Side-chain changes in a nanobody modelled against the iron donor protein CyaY

The target is CyaY from Rhodospirillaceae: MSLDENRFITLADQLIERIADAVEDNLETADADIQSGILTITVPGLGQYVINKHTPNREIWVSSPKSGAYHFAHRDGAWVSTRDAAVVLAPLLSAELGVAV

The starting binder is a nanobody of 116 residues: QVQLVESGGGLVRTGGSLRLSCAASGSSSDNLITKWYRQAPGLQREWIATIFYDGRTTYASSVEGRFTGSRENEETVYLYLNNLEPEDTAVYYCEVLFMDDGETYWGQGTQVTVSS

The two are predicted to dock like this:
């Protein structure tokens, strides 16, 4: 079964909520906020991440203040960059934020 | 091809105001996220504001209450700089994420100089 829109939305929302919870749990100096389906993570001294869904492409898009823009697609339980298969969303954020997400 | 131009910088006195603009051409996207940064000589680039496609804005604490961002239209975002202090002297950059192609673009910057 191809990844349909409702399944994509469910998987993406679960990931976004998990990231927000991890930041709130593990990085006390940051503020994580979800409004209208967009996650922002504001980190003093680093800037603001913007993480949102792009439903037509079935992707999660990330704007990092440190490393720029990424597009992630779901592959076998992970979110993998469409431009570089070595880049996975959770490890990328964990490395940049210095905490597990 | 998208081209991104900041403008509106200049020399002002302490307490003065400026309006910066970030204009994108070569794209007709209505789904833009614009981030503003500044960089003073010898310092790291500092994020100062984000303007979302729906008009929401967020600010760094260093500028909150003095700077206001707004979206004029699909191509142009403004950043109003009020009550400027010498410490606001920097090159101001915008970074625009065009959601249609998922690419991020940067301008070359506009200088703001605040004299005492």

The site is a face of the target's β-strands, including I38, Q48, V50, W61, S63 and H71, with loop residues such as R83 at its edge. Both chains are numbered sequentially, without an antibody numbering scheme. All structures and outcomes here are computed, and none has been tested experimentally. Each mutant is built on the current lead, initially the starting binder, and compared with it.

The first mutant is T50Q+M99K. Binder T50, in CDR2, hydrogen-bonds to target Q48, while M99, in CDR3, grazes target N52, H54 and W61. The pair is predicted to be harmful, and no reliable pose emerges. A longer side chain may miss Q48, or a charge may sit poorly beside W61, but the effects cannot be separated.

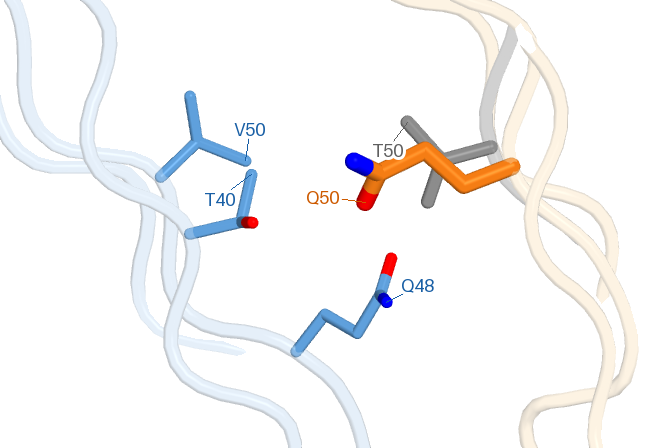
T50Q near target T40, Q48 and V50, with the old side chain gray, the new one orange and target residues blue. In every panel, a dashed line is a polar contact in that particular model; a bond that most other predictions lack is treated as absent in the text.

R56K replaces a CDR2 arginine that hydrogen-bonds to target Q35. This change is predicted to be damaging and leaves the binder without a dependable placement. Lysine keeps the charge, so arginine's reach or its broad guanidinium group probably matters.

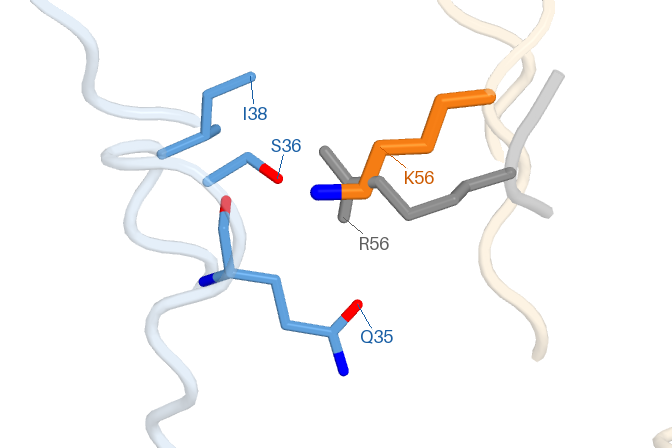
R56K beside target Q35, S36 and I38.

R56P+D100V alters the same partner of Q35, along with a CDR3 aspartate that brushes target W61. The prediction is harmful, again with no trustworthy pose. Proline cannot donate a hydrogen bond and may strain the loop, although the valine could also contribute.

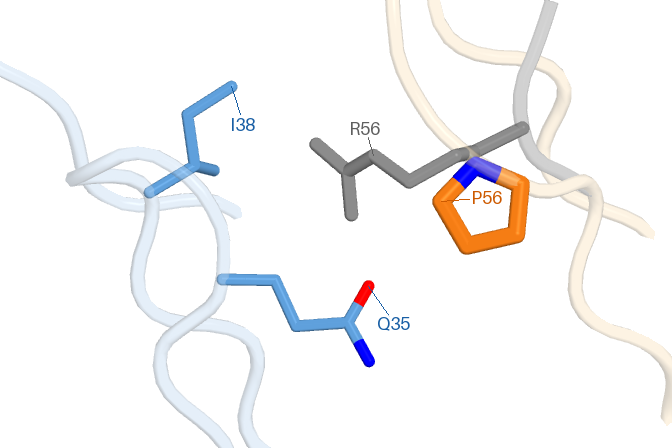
R56P, laid onto the earlier pose, with target Q35 and I38.

In CDR3, T104V exchanges a hydroxyl for a methyl at a residue only lightly touching target A69. It is predicted to be damaging. The complex cannot be placed with confidence, which so faint a contact does not explain.

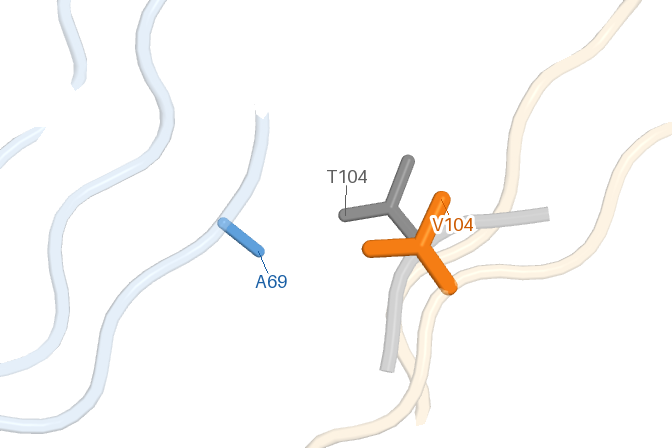
T104V next to target A69.

I33K+D100T changes two marginal contacts, CDR1 I33 with target V50 and D100 with target W61. The combination is predicted to be harmful and gives no settled pose. Lysine may be a poor neighbour for the nonpolar V50, but its effect is not isolated.

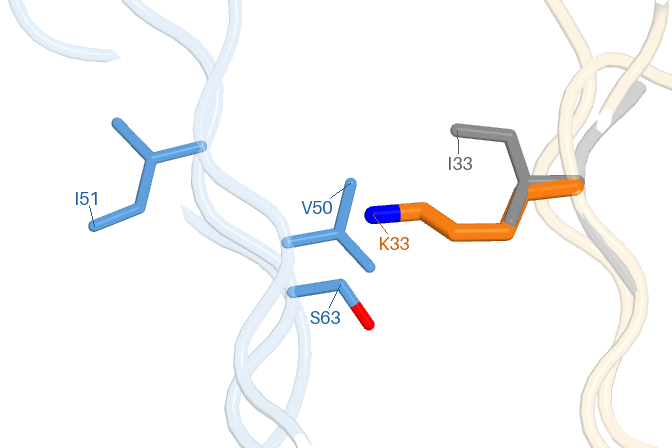
I33K, laid onto the earlier pose, with target V50, I51 and S63.

F98D replaces a CDR3 phenylalanine that has no steady contact with the target. The change is predicted to be helpful, and this mutant becomes the current lead. The aspartate only skims target W61, so direct contact hardly accounts for the gain; an effect on the loop's shape is possible.

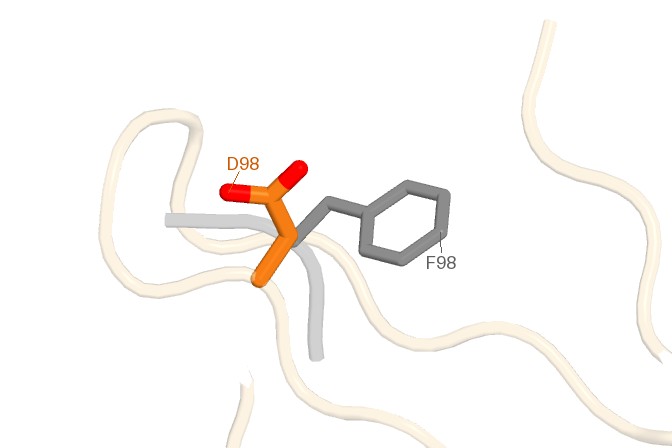
F98D, with no target residue close enough to be drawn.

K35Q+D98W changes that aspartate, at the fringe of W61, together with CDR1 K35, which hydrogen-bonds to target S63 and the backbone of target Q48. It is predicted to be severely damaging, with no credible pose. Glutamine may fail to bridge lysine's two partners, and tryptophan returns a large ring to position 98.

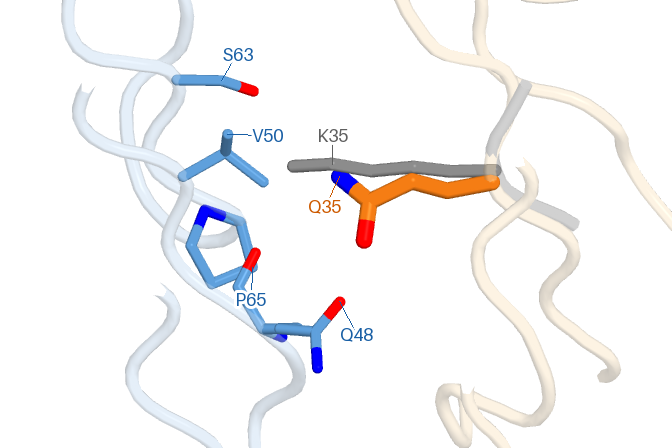
K35Q among target Q48, V50, S63 and P65.

In the current lead, binder R56 forms a salt bridge with target D33 and both hydrogen-bonds to and rests against target Q35. R56Q is predicted to be harmful. The glutamine loses these interactions and merely grazes target S36. As with the earlier replacements, the loss of the long guanidinium side chain is a plausible cause.

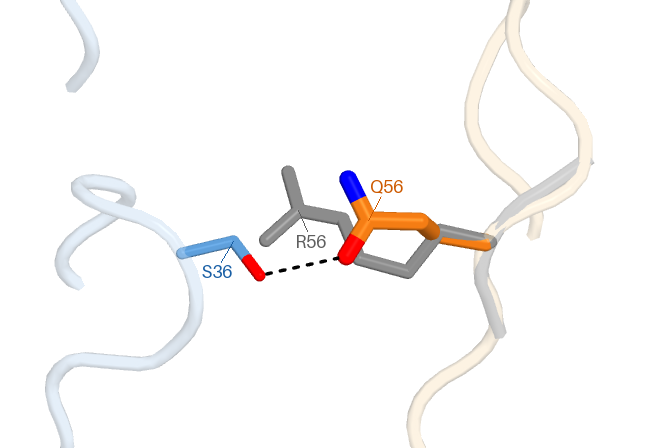
R56Q near target S36, with the old binder laid onto the new pose.

K35T+G102L alters the lysine linking target Q48 and S63, and a CDR3 glycine whose backbone hydrogen-bonds to target H71. The pair is predicted to be very harmful, and its placement is unresolved. Threonine is probably too short to replace lysine, but this mutant alone cannot apportion the loss.

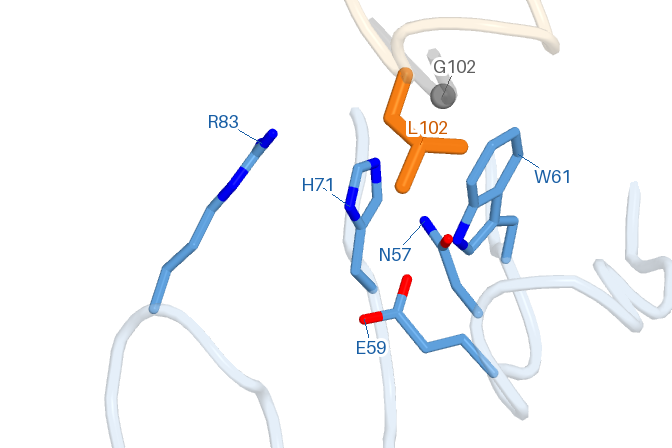
G102L, laid onto the earlier pose, with target N57, E59, W61, H71 and R83.

G102L is next made alone, at the same glycine bonded to target H71. It is predicted to be strongly advantageous and joins F98D in the current lead. Leucine lies against target A69, Y70, H71 and R83, apparently covering surface that glycine leaves bare. The pose also shifts. Binder N31 now packs against target W61, F52 gains contact with V50, and Y53 hydrogen-bonds to N52. In exchange, binder F52 leaves target T40, Y53 leaves I38, and R56 loses its bond to Q35. The comparison points to K35T as the cause of the preceding loss.

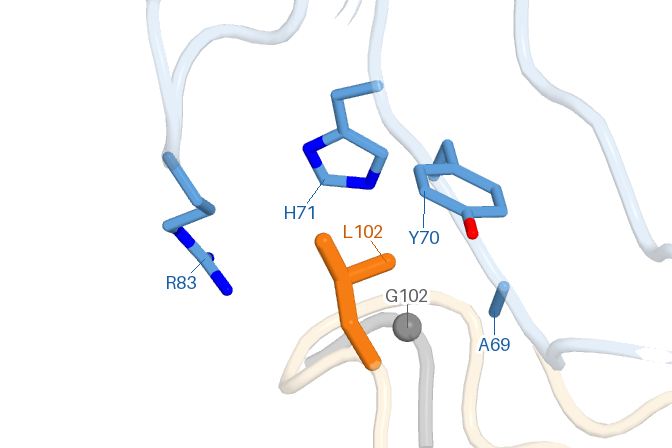
G102L against target A69, Y70, H71 and R83, with the old binder laid onto the new pose.

K35L+D100L places leucines at the lysine bonded to target Q48 and S63 and at the aspartate now brushing target W61, H71 and R83. The predicted effect is highly damaging, and no convincing pose remains. Leucine cannot make lysine's hydrogen bonds, a likely reason given the other mutants at position 35, though D100L may add to the harm.

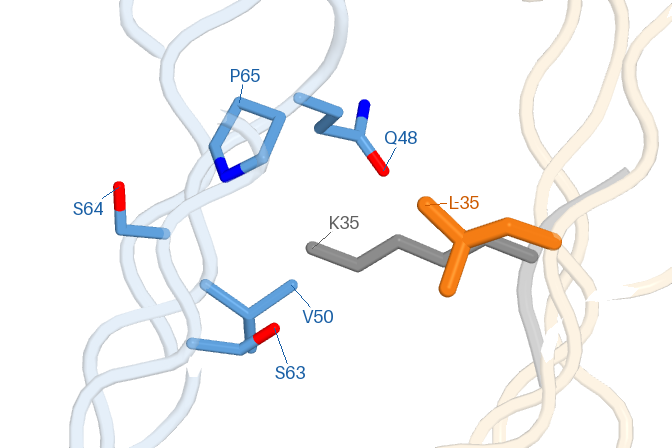
K35L with target Q48, V50, S63, S64 and P65.

Y53W+M99F enlarges two side chains. CDR2 Y53 hydrogen-bonds to target N52, and M99 packs against target W61 and A69 while its backbone bonds to H71. Together the changes are predicted to be harmful. Tryptophan trades the hydrogen bond for packing on target I38 and N52. Phenylalanine keeps methionine's contacts and adds target V62 and S63, but binder L97 loses target G68. The rigid ring may displace its neighbours, so wider contact need not mean a better fit.

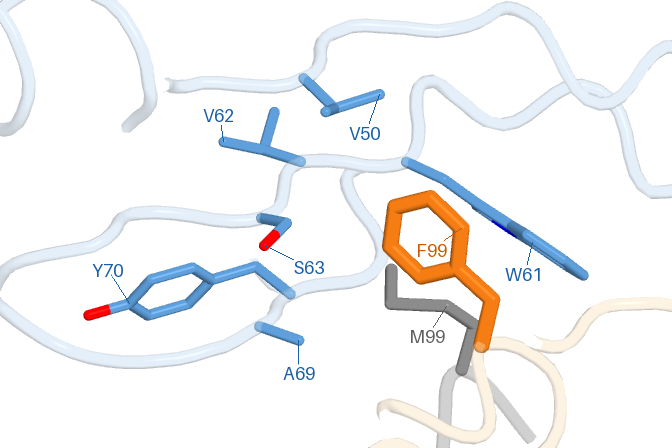
M99F with target V50, W61, V62, S63, A69 and Y70.

N31D+T58Y changes a CDR1 asparagine resting on target W61 and a CDR2 threonine hydrogen-bonded to target Q48. It is predicted to be very damaging. Aspartate stays on W61, whereas tyrosine gives up Q48 and leans on target T40. Either the lost bond or the new charge against an aromatic ring could be responsible.

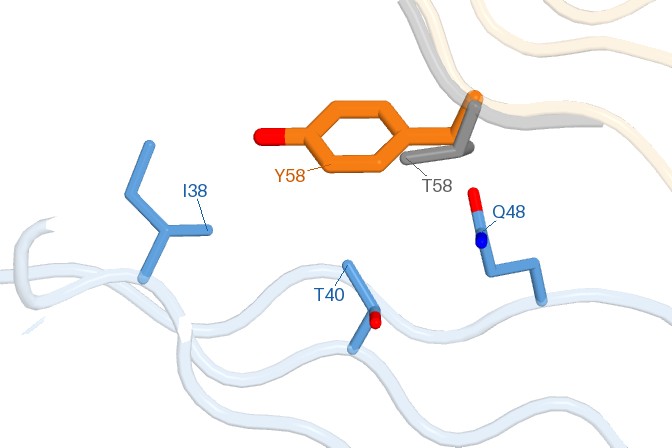
T58Y near target I38, T40 and Q48.

T104K replaces the threonine that now lies at the margin of target G68 and A69. This change is predicted to be markedly harmful. Lysine makes only a glancing contact with target P65. The contacts do not explain a loss this large, but since valine also fares worse, threonine may help shape CDR3.

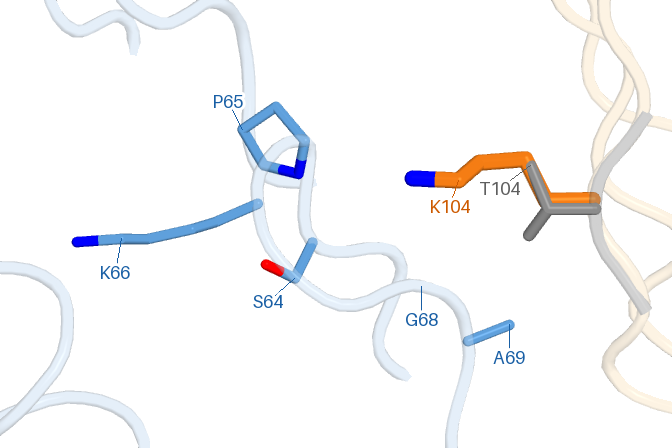
T104K beside target S64, P65, K66, G68 and A69.

F52Y adds a hydroxyl to the CDR2 ring that packs against target I38, V50 and N52. The prediction is strongly damaging. Tyrosine retains the packing and hydrogen-bonds to target N52, but binder Y53 loses its own bond to that residue and binder L97 leaves target G68. The hydroxyl may crowd a tight space and disturb the surrounding fit.

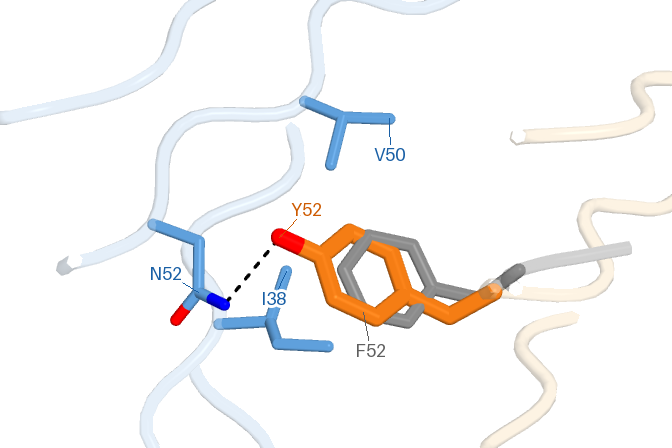
F52Y against target I38, V50 and N52.

F52L+Y53W changes the same phenylalanine, on target I38, V50 and N52, and the adjacent tyrosine bonded to N52. The pair is predicted to be advantageous and is carried forward. Leucine keeps I38 and V50 but withdraws from N52, while tryptophan covers I38 and N52. The smaller residue may make room for the larger, although neither change is tested alone.

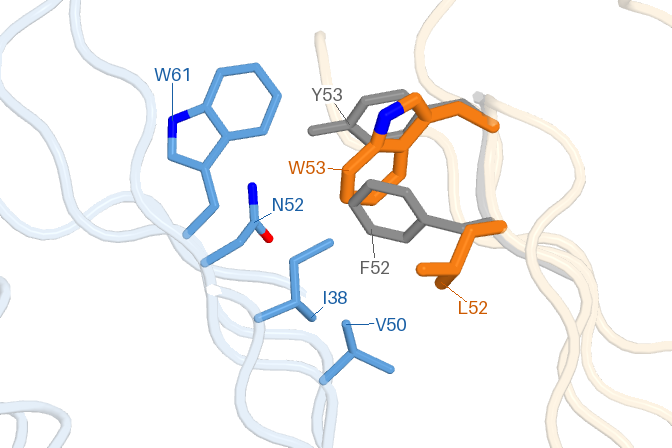
F52L+Y53W with target I38, V50, N52 and W61.

The best design thus carries F52L+Y53W+F98D+G102L. It is predicted to be far better than the start, and its interface is modelled with confidence.

Its sequence is: QVQLVESGGGLVRTGGSLRLSCAASGSSSDNLITKWYRQAPGLQREWIATILWDGRTTYASSVEGRFTGSRENEETVYLYLNNLEPEDTAVYYCEVLDMDDLETYWGQGTQVTVSS

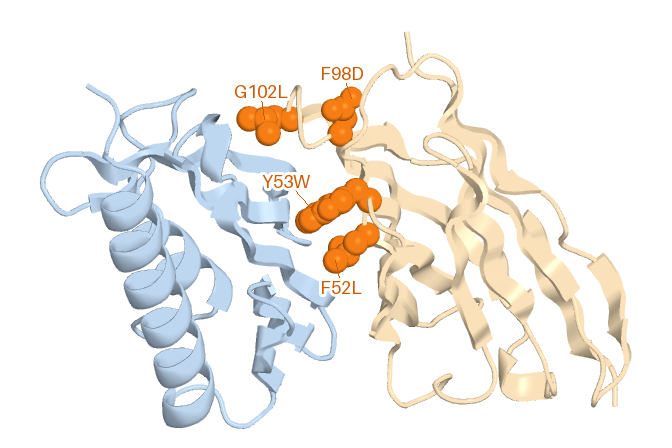
The final complex, with the target pale blue, the binder pale orange and side chains that differ from the start as orange spheres.

Against this target, the predictions favor a polar anchor with nonpolar packing around it. Target Q48 makes hydrogen bonds with binder K35, T50 and T58, and K35 also reaches target S63. These positions appear to need a lysine and two small hydroxyl side chains, although their replacements are all tested in pairs. Beside them, framework W47 covers target T42, G47 and Q48.

The target patch of I38, V50 and N52 is predicted to suit leucine at binder position 52 paired with tryptophan at 53, flanked by I33 and R56. Arginine outperforms each replacement tried, though it ultimately packs on I38 instead of bonding to Q35. In CDR3, leucine at 102, against target A69, Y70, H71 and R83, gives the largest predicted gain. Binder L97 and M99 cover target S63 and its surroundings, N31 rests on W61, and the backbones of M99 and D101 bond to target H71 and R83, respectively.

The predictions also favor aspartate over phenylalanine at binder position 98 and retaining threonine at 104, despite their sparse contacts. They weigh against tyrosine at 52, against disturbing the bonds to target Q48 and, less certainly, against replacing binder M99 or D100.